# Side-chain substitutions in a nanobody designed against Kribbella RidA

The target is the Kribbella enamine deaminase RidA: MTIERSNPEGLHATPGYHHVTRVQADTLVYLAGQCPLQPSGELAPGGLEGQTAQVITNILTALESAGATPDQVVRTVIYVASSDRSDLSAVWDQVNASPIAAAFTTASTLLGVAQLGFPGQLVEIDVTAAL

The starting design is a nanobody (VHH): QVQLVESGGGVVQPGRSLRLSCAASGSISSIDIIGWYRQAPGKQRELVASILIATGRTNYADSVKGRFTISRDNSKNTMYLQMNSLKPEDTAVYYCYAIDLGYRGTKYTQPEVYWGQGTQVTVSS

The two are predicted to dock like this:
């Protein structure tokens, strides 16, 4: 298995992710979009920051169950239910200061969206890993 | 374990102010987020205000922006909610809460949420 992360010279500097992630692997692991729900099914309290923390923990749980680690993540998409760009930056900073920071060195997308699927949901993260 | 004790609730007329306090004790060094939720009768519990301790970043519900201010006094392990220009729709039980995000150090755990017992705020003429 090889995972190569690169930033070609013709593309802008990034805040930690790589423009290109090239993968040669036997197995792809797709996580469902990870939502800020506690194991009970209740929405995590604490607004955007508390919800982001629950999503981080849920990603770790799901990756562990598949035998993957954050440095084996090859694609992320971050959805933030907000029209305020500072909320997007806050989520980006939080994931990059967390134990899953290695996952966000890969090809990554950060979006503000109007709504997410669960009532009160402010954040959702898609993760794909390779083994 | 973290214990949270609210105080400062009461009955006030519209347009008046209240200041709620939340005293924290126990293993409080592990707490990452502190704040206030409220629950009106027959409604779901909703976020009022929060602080991320590491950065001081605050969040407010739209319905309280400009009227409520969250703050804390680290020397007393106490958080405050200053509630100005109170309206009848602010009537609720107010809960102090704290969150340990669960990923300090090398091991991950579920985020842990601690709740106070609540203090009643009633805004009526």
């Amino acid at each position: 298995m090889t995972i190569e992360r690169s930033n070609p010279e013709g593309l802008h500097a990034t805040p930690g992710y790589h423009h290109v992630t090239r993968v040669q692997a036997d197995t792809l692991v797709y996580l469902a979009g990870q939502c800020p729900l506690q194991p009970s099914g209740e929405l995590a309290p604490g607004g955007l920051e508390g919800q982001t923390a629950q999503v981080i923990t849920n990603i770790l749980t799901a990756l562990e169950s598949a035998g993957a680690t954050p440095d084996q993540v090859v694609r992320t998409v971050i959805y933030v239910a907000s029209s305020d760009r500072s909320d997007l930056s806050a989520v980006w900073d939080q994931v990059n200061a967390s134990p899953i920071a290695a996952a966000f060195t890969t090809a990554s997308t950060l979006l503000g969206v109007a709504q997410l699927g669960f009532p009160g949901q402010l954040v959702e993260i898609d993760v794909t890993a390779a083994l | 374990q973290v214990q949270l004790v609210e105080s400062g609730g009461g009955v006030v007329q519209p347009g008046r102010s209240l200041r709620l306090s939340c005293a924290a004790s126990g293993s409080i060094s592990s707490i990452d987020i502190i704040g206030w939720y409220r629950q009106a009768p027959g409604k779901q519990r909703e976020l009022v205000a929060s602080i991320l301790i590491a950065t001081g970043r605050t969040n407010y519900a739209d319905s309280v922006k400009g009227r409520f201010t969250i703050s804390r006094d680290n020397s007393k392990n106490t958080m405050y909610l200053q509630m100005n220009s109170l309206k009848p729709e602010d009537t609720a039980v107010y809960y102090c809460y704290a969150i340990d995000l669960g990923y300090r150090g090398t091991k991950y755990t579920q985020p842990e949420v601690y709740w106070g017992q609540g203090t009643q705020v009633t805004v009526s003429s």

The site centres on a helical stretch of the target from Leu48 to Glu64, which presents both small nonpolar patches and polar side chains. Beside it lie a second helical surface, bearing Asp87 and Ala90, and loops that contribute Pro39, Pro45, Gly46, Ser98 and Pro99. The nanobody approaches mainly through CDR3, with help from its other loops and its framework.

All structures and binding outcomes described here come from computation, and none from measurement. Each round makes one substitution in the binder and compares the variant with the parent sequence, the best design up to that point. Residues are numbered sequentially along each chain, not by an antibody convention.

## Round 1: Leu52Ile

The model estimates that Leu52Ile diminishes binding. Leu52, in CDR2, only grazes the target's Glu49. Isoleucine keeps the same volume but moves the branch closer to the backbone, and the variant cannot be placed reliably on the target. So marginal an original contact does not explain the loss, and leucine stays.

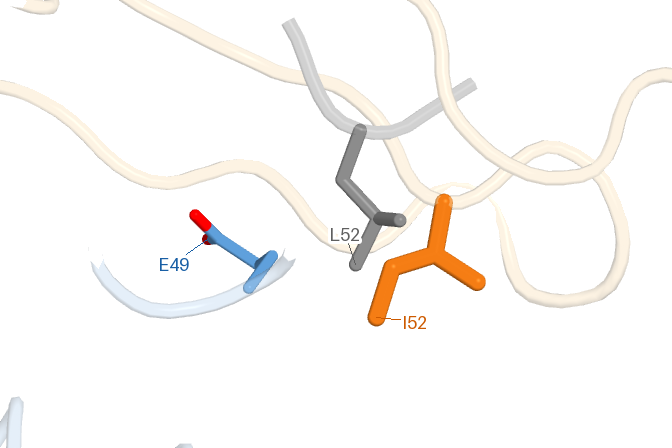
Leu52Ile beside target Glu49, with the old side chain in gray, the new one in orange and the target in blue. Throughout, dashed lines are the polar contacts of just the one model drawn; the discussion ignores those that don't recur across predictions.

## Round 2: Arg57Tyr

When binding is computed for Arg57Tyr, the variant proves weaker than the parent sequence. Arg57, also in CDR2, forms salt bridges with the target's Glu49 and Asp87 and rests against Ala90. With tyrosine, the binding geometry becomes uncertain. A neutral ring cannot offset two carboxylates, so the lost positive charge is the likely cause, and arginine is retained.

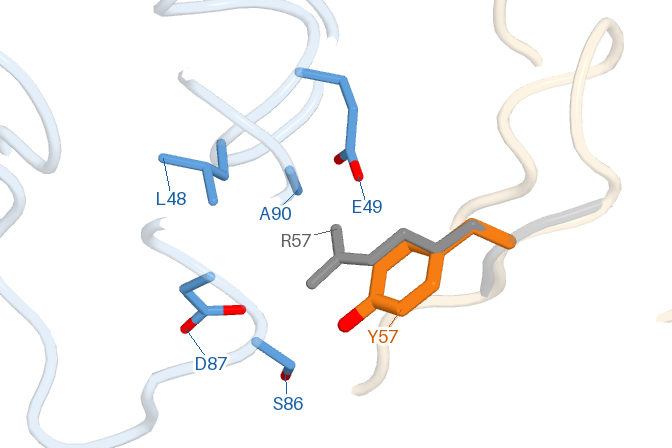
Arg57Tyr, overlaid on the earlier design's pose, with target Leu48, Glu49, Ser86, Asp87 and Ala90.

## Round 3: Tyr108Gly

The Tyr108Gly variant is predicted to bind the target worse. In the parent sequence, this CDR3 tyrosine lies against the target's Leu60, whereas the variant has no dependable docked arrangement. Glycine removes the entire side chain and gives the backbone more freedom, which may both uncover the leucine and loosen the loop.

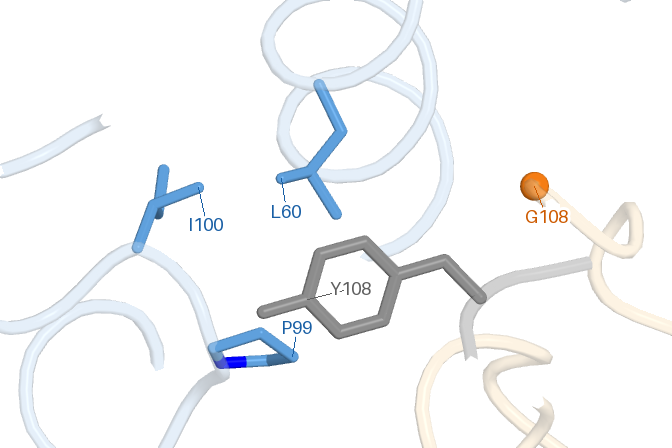
Tyr108Gly near target Leu60, Pro99 and Ile100.

## Round 4: Tyr108Val

According to the prediction, Tyr108Val also binds worse than the parent sequence. Valine offers the target's Leu60 a nonpolar partner, yet the placement of the binder is again uncertain. Taken with glycine, this suggests that the position needs tyrosine's reach, broad ring or hydroxyl, and that a small hydrophobic group is insufficient. Tyr108 remains.

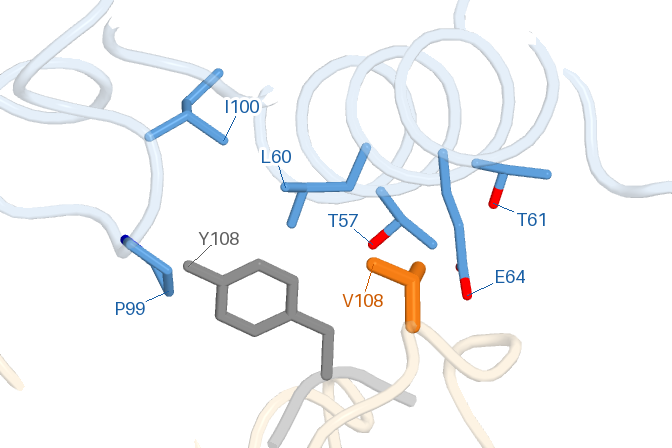
Tyr108Val among target Thr57, Leu60, Thr61, Glu64, Pro99 and Ile100.

## Round 5: Gln110Ile

Gln110Ile is flagged as a probably looser binder than the parent sequence. Gln110, in CDR3, does two jobs: it leans on the target's Pro39 and hydrogen-bonds to Gln54. The variant yields no trustworthy complex. Isoleucine could in principle suit a proline ring, but it has no polar group to offer the target's amide, which may account for the decline.

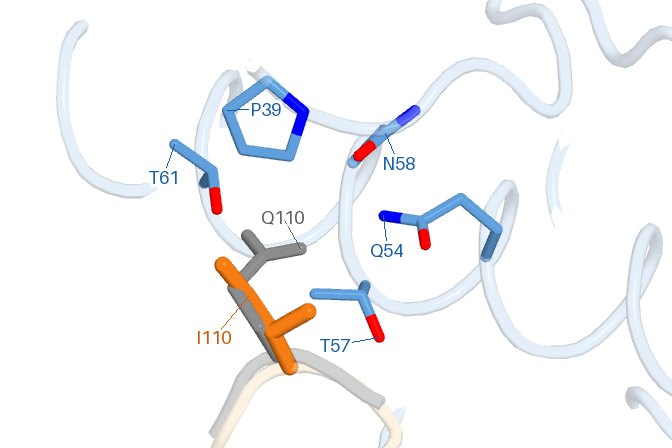
Gln110Ile with target Pro39, Gln54, Thr57, Asn58 and Thr61.

## Round 6: Gln110Ser

Carrying Gln110Ser, the modelled complex appears less stable than that of the parent sequence, and its geometry is poorly defined. Serine can form hydrogen bonds, but it is much shorter than glutamine. It probably cannot reach the target's Gln54 while also covering Pro39, so polarity alone seems inadequate.

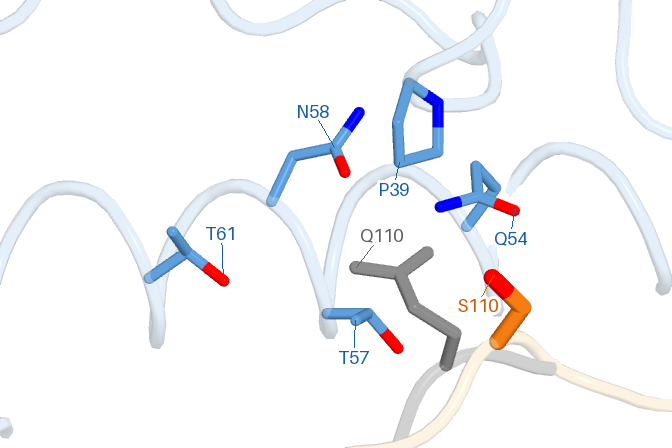
Gln110Ser shown against target Pro39, Gln54, Thr57, Asn58 and Thr61.

## Round 7: Gln110Leu

The model estimates that Gln110Leu weakens binding as well, again without settling on a convincing orientation. Leucine comes nearer to glutamine's length but lacks the amide that bonds to the target's Gln54. Together, isoleucine, serine and leucine suggest that this position needs reach and hydrogen bonding in the same side chain. Glutamine supplies both and is kept.

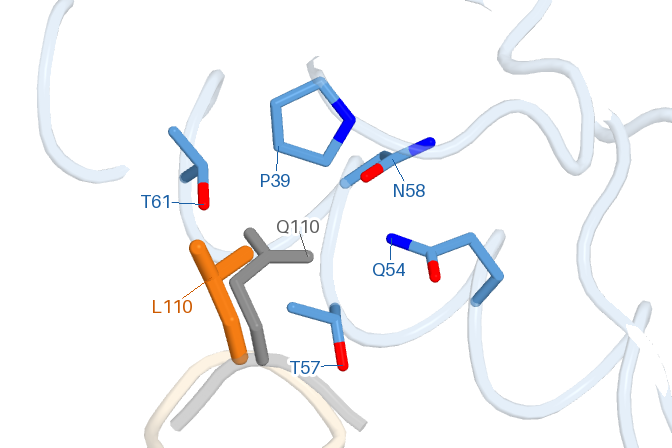
Gln110Leu and the surrounding target residues Pro39, Gln54, Thr57, Asn58 and Thr61.

## Round 8: Ile99Tyr

Assessed for binding, the Ile99Tyr variant is predicted to hold the target less strongly than the parent sequence. Ile99 of CDR3 sits against the target's Pro45, which the binder's Tyr37, Val113 and Trp115 also touch. With tyrosine, the binder can no longer be positioned with confidence. A long, rigid ring may be too much for this crowded corner, and the substitution is dropped.

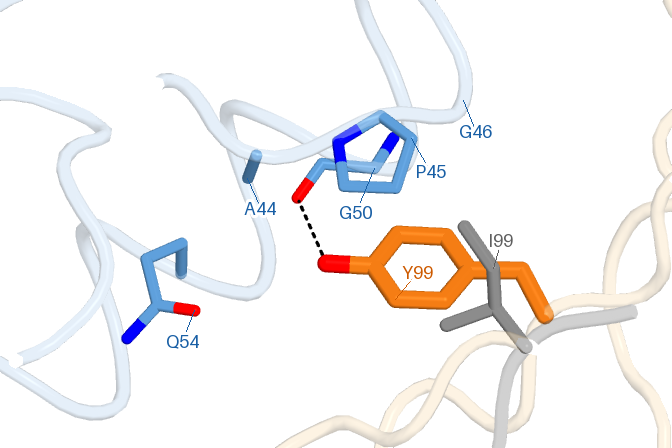
Ile99Tyr near target Ala44, Pro45, Gly46, Gly50 and Gln54.

## Round 9: Leu52Val

The Leu52Val variant is expected to bind the target better. Where leucine only brushes the target's Glu49, valine settles against it, although it is the smaller residue. Branching near the backbone cannot be the whole reason, because isoleucine shares that feature and fares worse. Compactness is a more plausible explanation, as one carbon fewer may let CDR2 sit closer. Val52 enters the parent sequence.

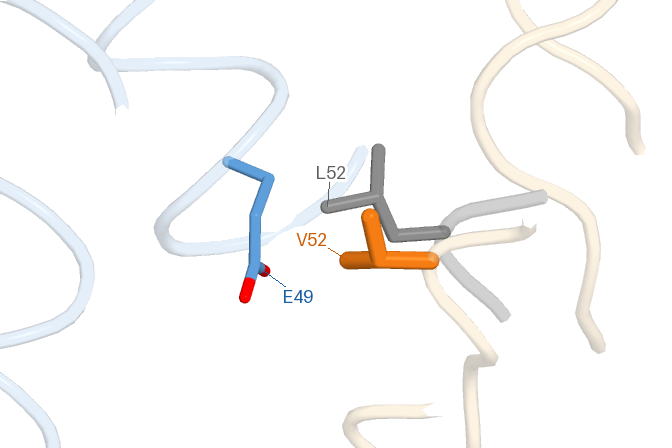
Leu52Val next to target Glu49.

## Round 10: Tyr97Asn

According to the prediction, Tyr97Asn binds about as well as the parent sequence. Tyr97, at the base of CDR3, lies over the target's Gly46, while the shorter asparagine makes no lasting contact with the target. The ring's contact therefore seems to contribute little, a reminder that a residue can touch the target without being essential. With nothing gained, tyrosine stays.

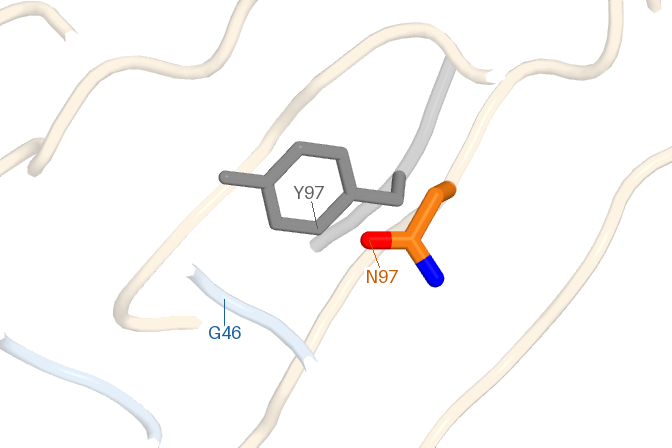
Tyr97Asn beside target Gly46.

## Round 11: Leu101Met

Leu101Met is flagged as a probably tighter binder than the parent sequence. Both the old and the new CDR3 side chain rest on the target's Ala53, so no new partner explains the gain. Alanine leaves a low, nonpolar patch on the helix, and the unbranched, flexible methionine may conform to it better than the forked leucine. Met101 is carried forward alongside Val52.

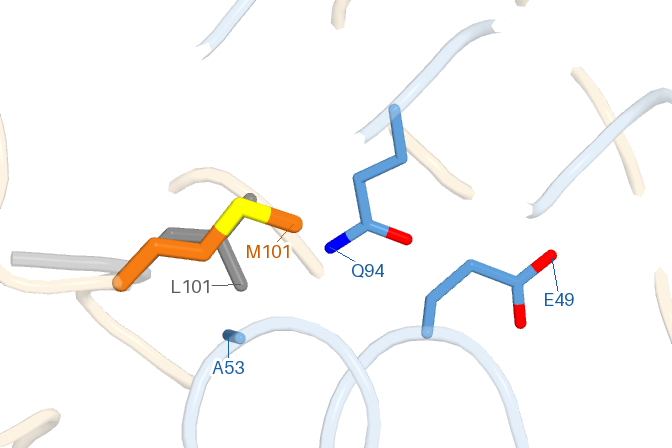
Leu101Met with target Glu49, Ala53 and Gln94.

## Round 12: Val113Thr

Carrying Val113Thr, the predicted complex appears more stable than that of the parent sequence. This residue, late in CDR3, contacts the target's Pro45 before and after the substitution. Threonine preserves valine's shape while exchanging a methyl group for a hydroxyl, which might suit a position partly open to water. No new hydrogen bond to the target appears, so the cause remains uncertain. Thr113 joins the parent sequence.

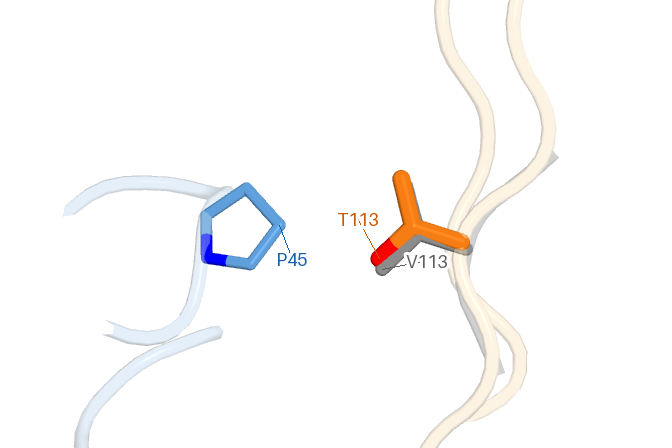
Val113Thr against target Pro45.

## Round 13: Ile33Val

The model estimates that Ile33Val reduces binding. This CDR1 position touches the target's Glu49 with either side chain, and the variant even gains contacts elsewhere: the binder's Tyr37 and Ile99 meet target Gly46, and its Met101 meets Gln94. These changes do not explain the decline, though isoleucine's extra carbon may give a snugger fit at Glu49. More contacts need not mean a better design, and Ile33 is retained.

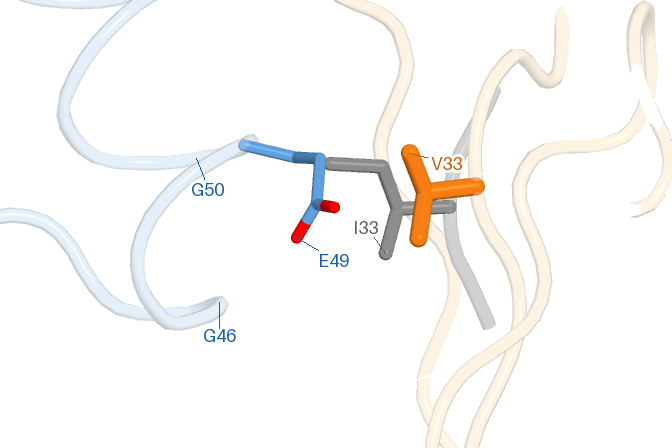
Ile33Val near target Gly46, Glu49 and Gly50.

## Round 14: Thr106Ser

When binding is computed for Thr106Ser, the variant is about as strong as the parent sequence. Neither threonine nor serine at this CDR3 position keeps up a contact with the target. Removing a methyl group away from the interface, while keeping the hydroxyl, plausibly disturbs little. The parent sequence is unchanged.

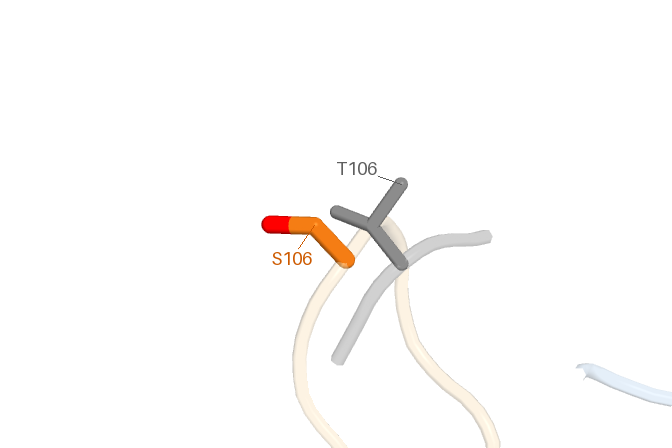
Thr106Ser, with no target residue close enough to be drawn.

## Round 15: Pro111Lys

The Pro111Lys variant is predicted to bind the target far worse. In the parent sequence, this CDR3 proline nestles against Ala53, Gln54 and Thr57 of the target helix, whereas the lysine variant has no credible binding arrangement. Proline both restrains the backbone and presents a compact nonpolar ring. Lysine probably forfeits both advantages while pushing a long, charged side chain into a close fit. Proline is kept.

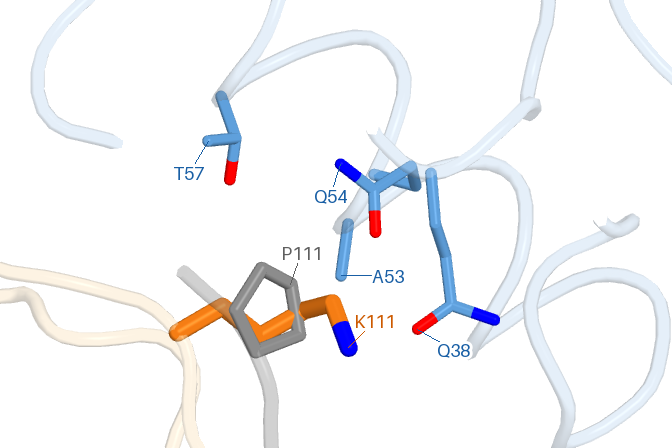
Pro111Lys with target Gln38, Ala53, Gln54 and Thr57.

## The resulting design

The best design combines Leu52Val, Leu101Met and Val113Thr. It is predicted to bind far better than the starting design, although confidence in its modelled interface is only moderate.

Its sequence is: QVQLVESGGGVVQPGRSLRLSCAASGSISSIDIIGWYRQAPGKQRELVASIVIATGRTNYADSVKGRFTISRDNSKNTMYLQMNSLKPEDTAVYYCYAIDMGYRGTKYTQPETYWGQGTQVTVSS

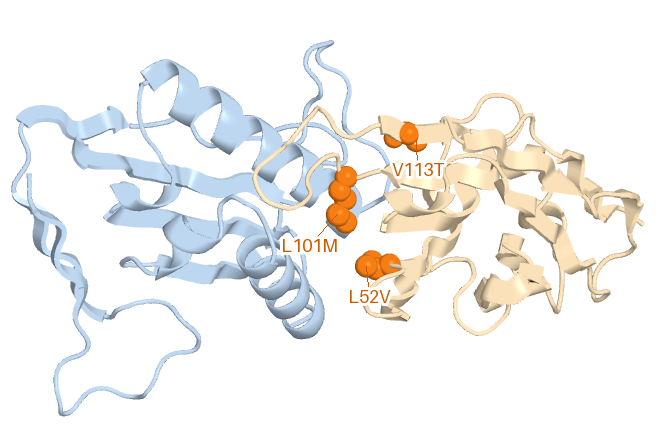
The whole final complex, with the target in pale blue, the binder in pale orange and the side chains that differ from the start as orange spheres.

## What the target asks of a binder

Around the target's Glu49, the predictions favor a positive charge accompanied by well-sized aliphatic residues. The binder's Arg57 bridges Glu49 and Asp87, Asn59 adds a hydrogen bond to Glu49, and Ile33 and Val52 press against it. Size preferences are local, since valine is favored at position 52 but disfavored at 33.

Along the same target helix, they favor a flexible Met101 over Ala53, a rigid Pro111 against Ala53, Gln54 and Thr57, and the long amide of Gln110 between Pro39 and Gln54. Position 108 favors a large residue such as tyrosine, which in the final model covers Thr57 and Leu60 and hydrogen-bonds to Glu64. Near the target's Pro45, the compact, partly polar Thr113 is preferred to valine. The binder's Tyr103, Trp115 and Tyr37 also contact the target, at Ser98 and Pro99, Pro45 and the Gly46 backbone respectively, but their importance is untested.

The predictions argue against losing the charge at binder position 57, shrinking Tyr108, making Gln110 short or nonpolar, placing a bulky ring at 99 and, especially, replacing Pro111 with lysine. Positions 97 and 106 appear tolerant of the substitutions tried. Overall, the predictions favor keeping the charged, hydrogen-bonding and rigid anchors while making small adjustments of shape and polarity around them.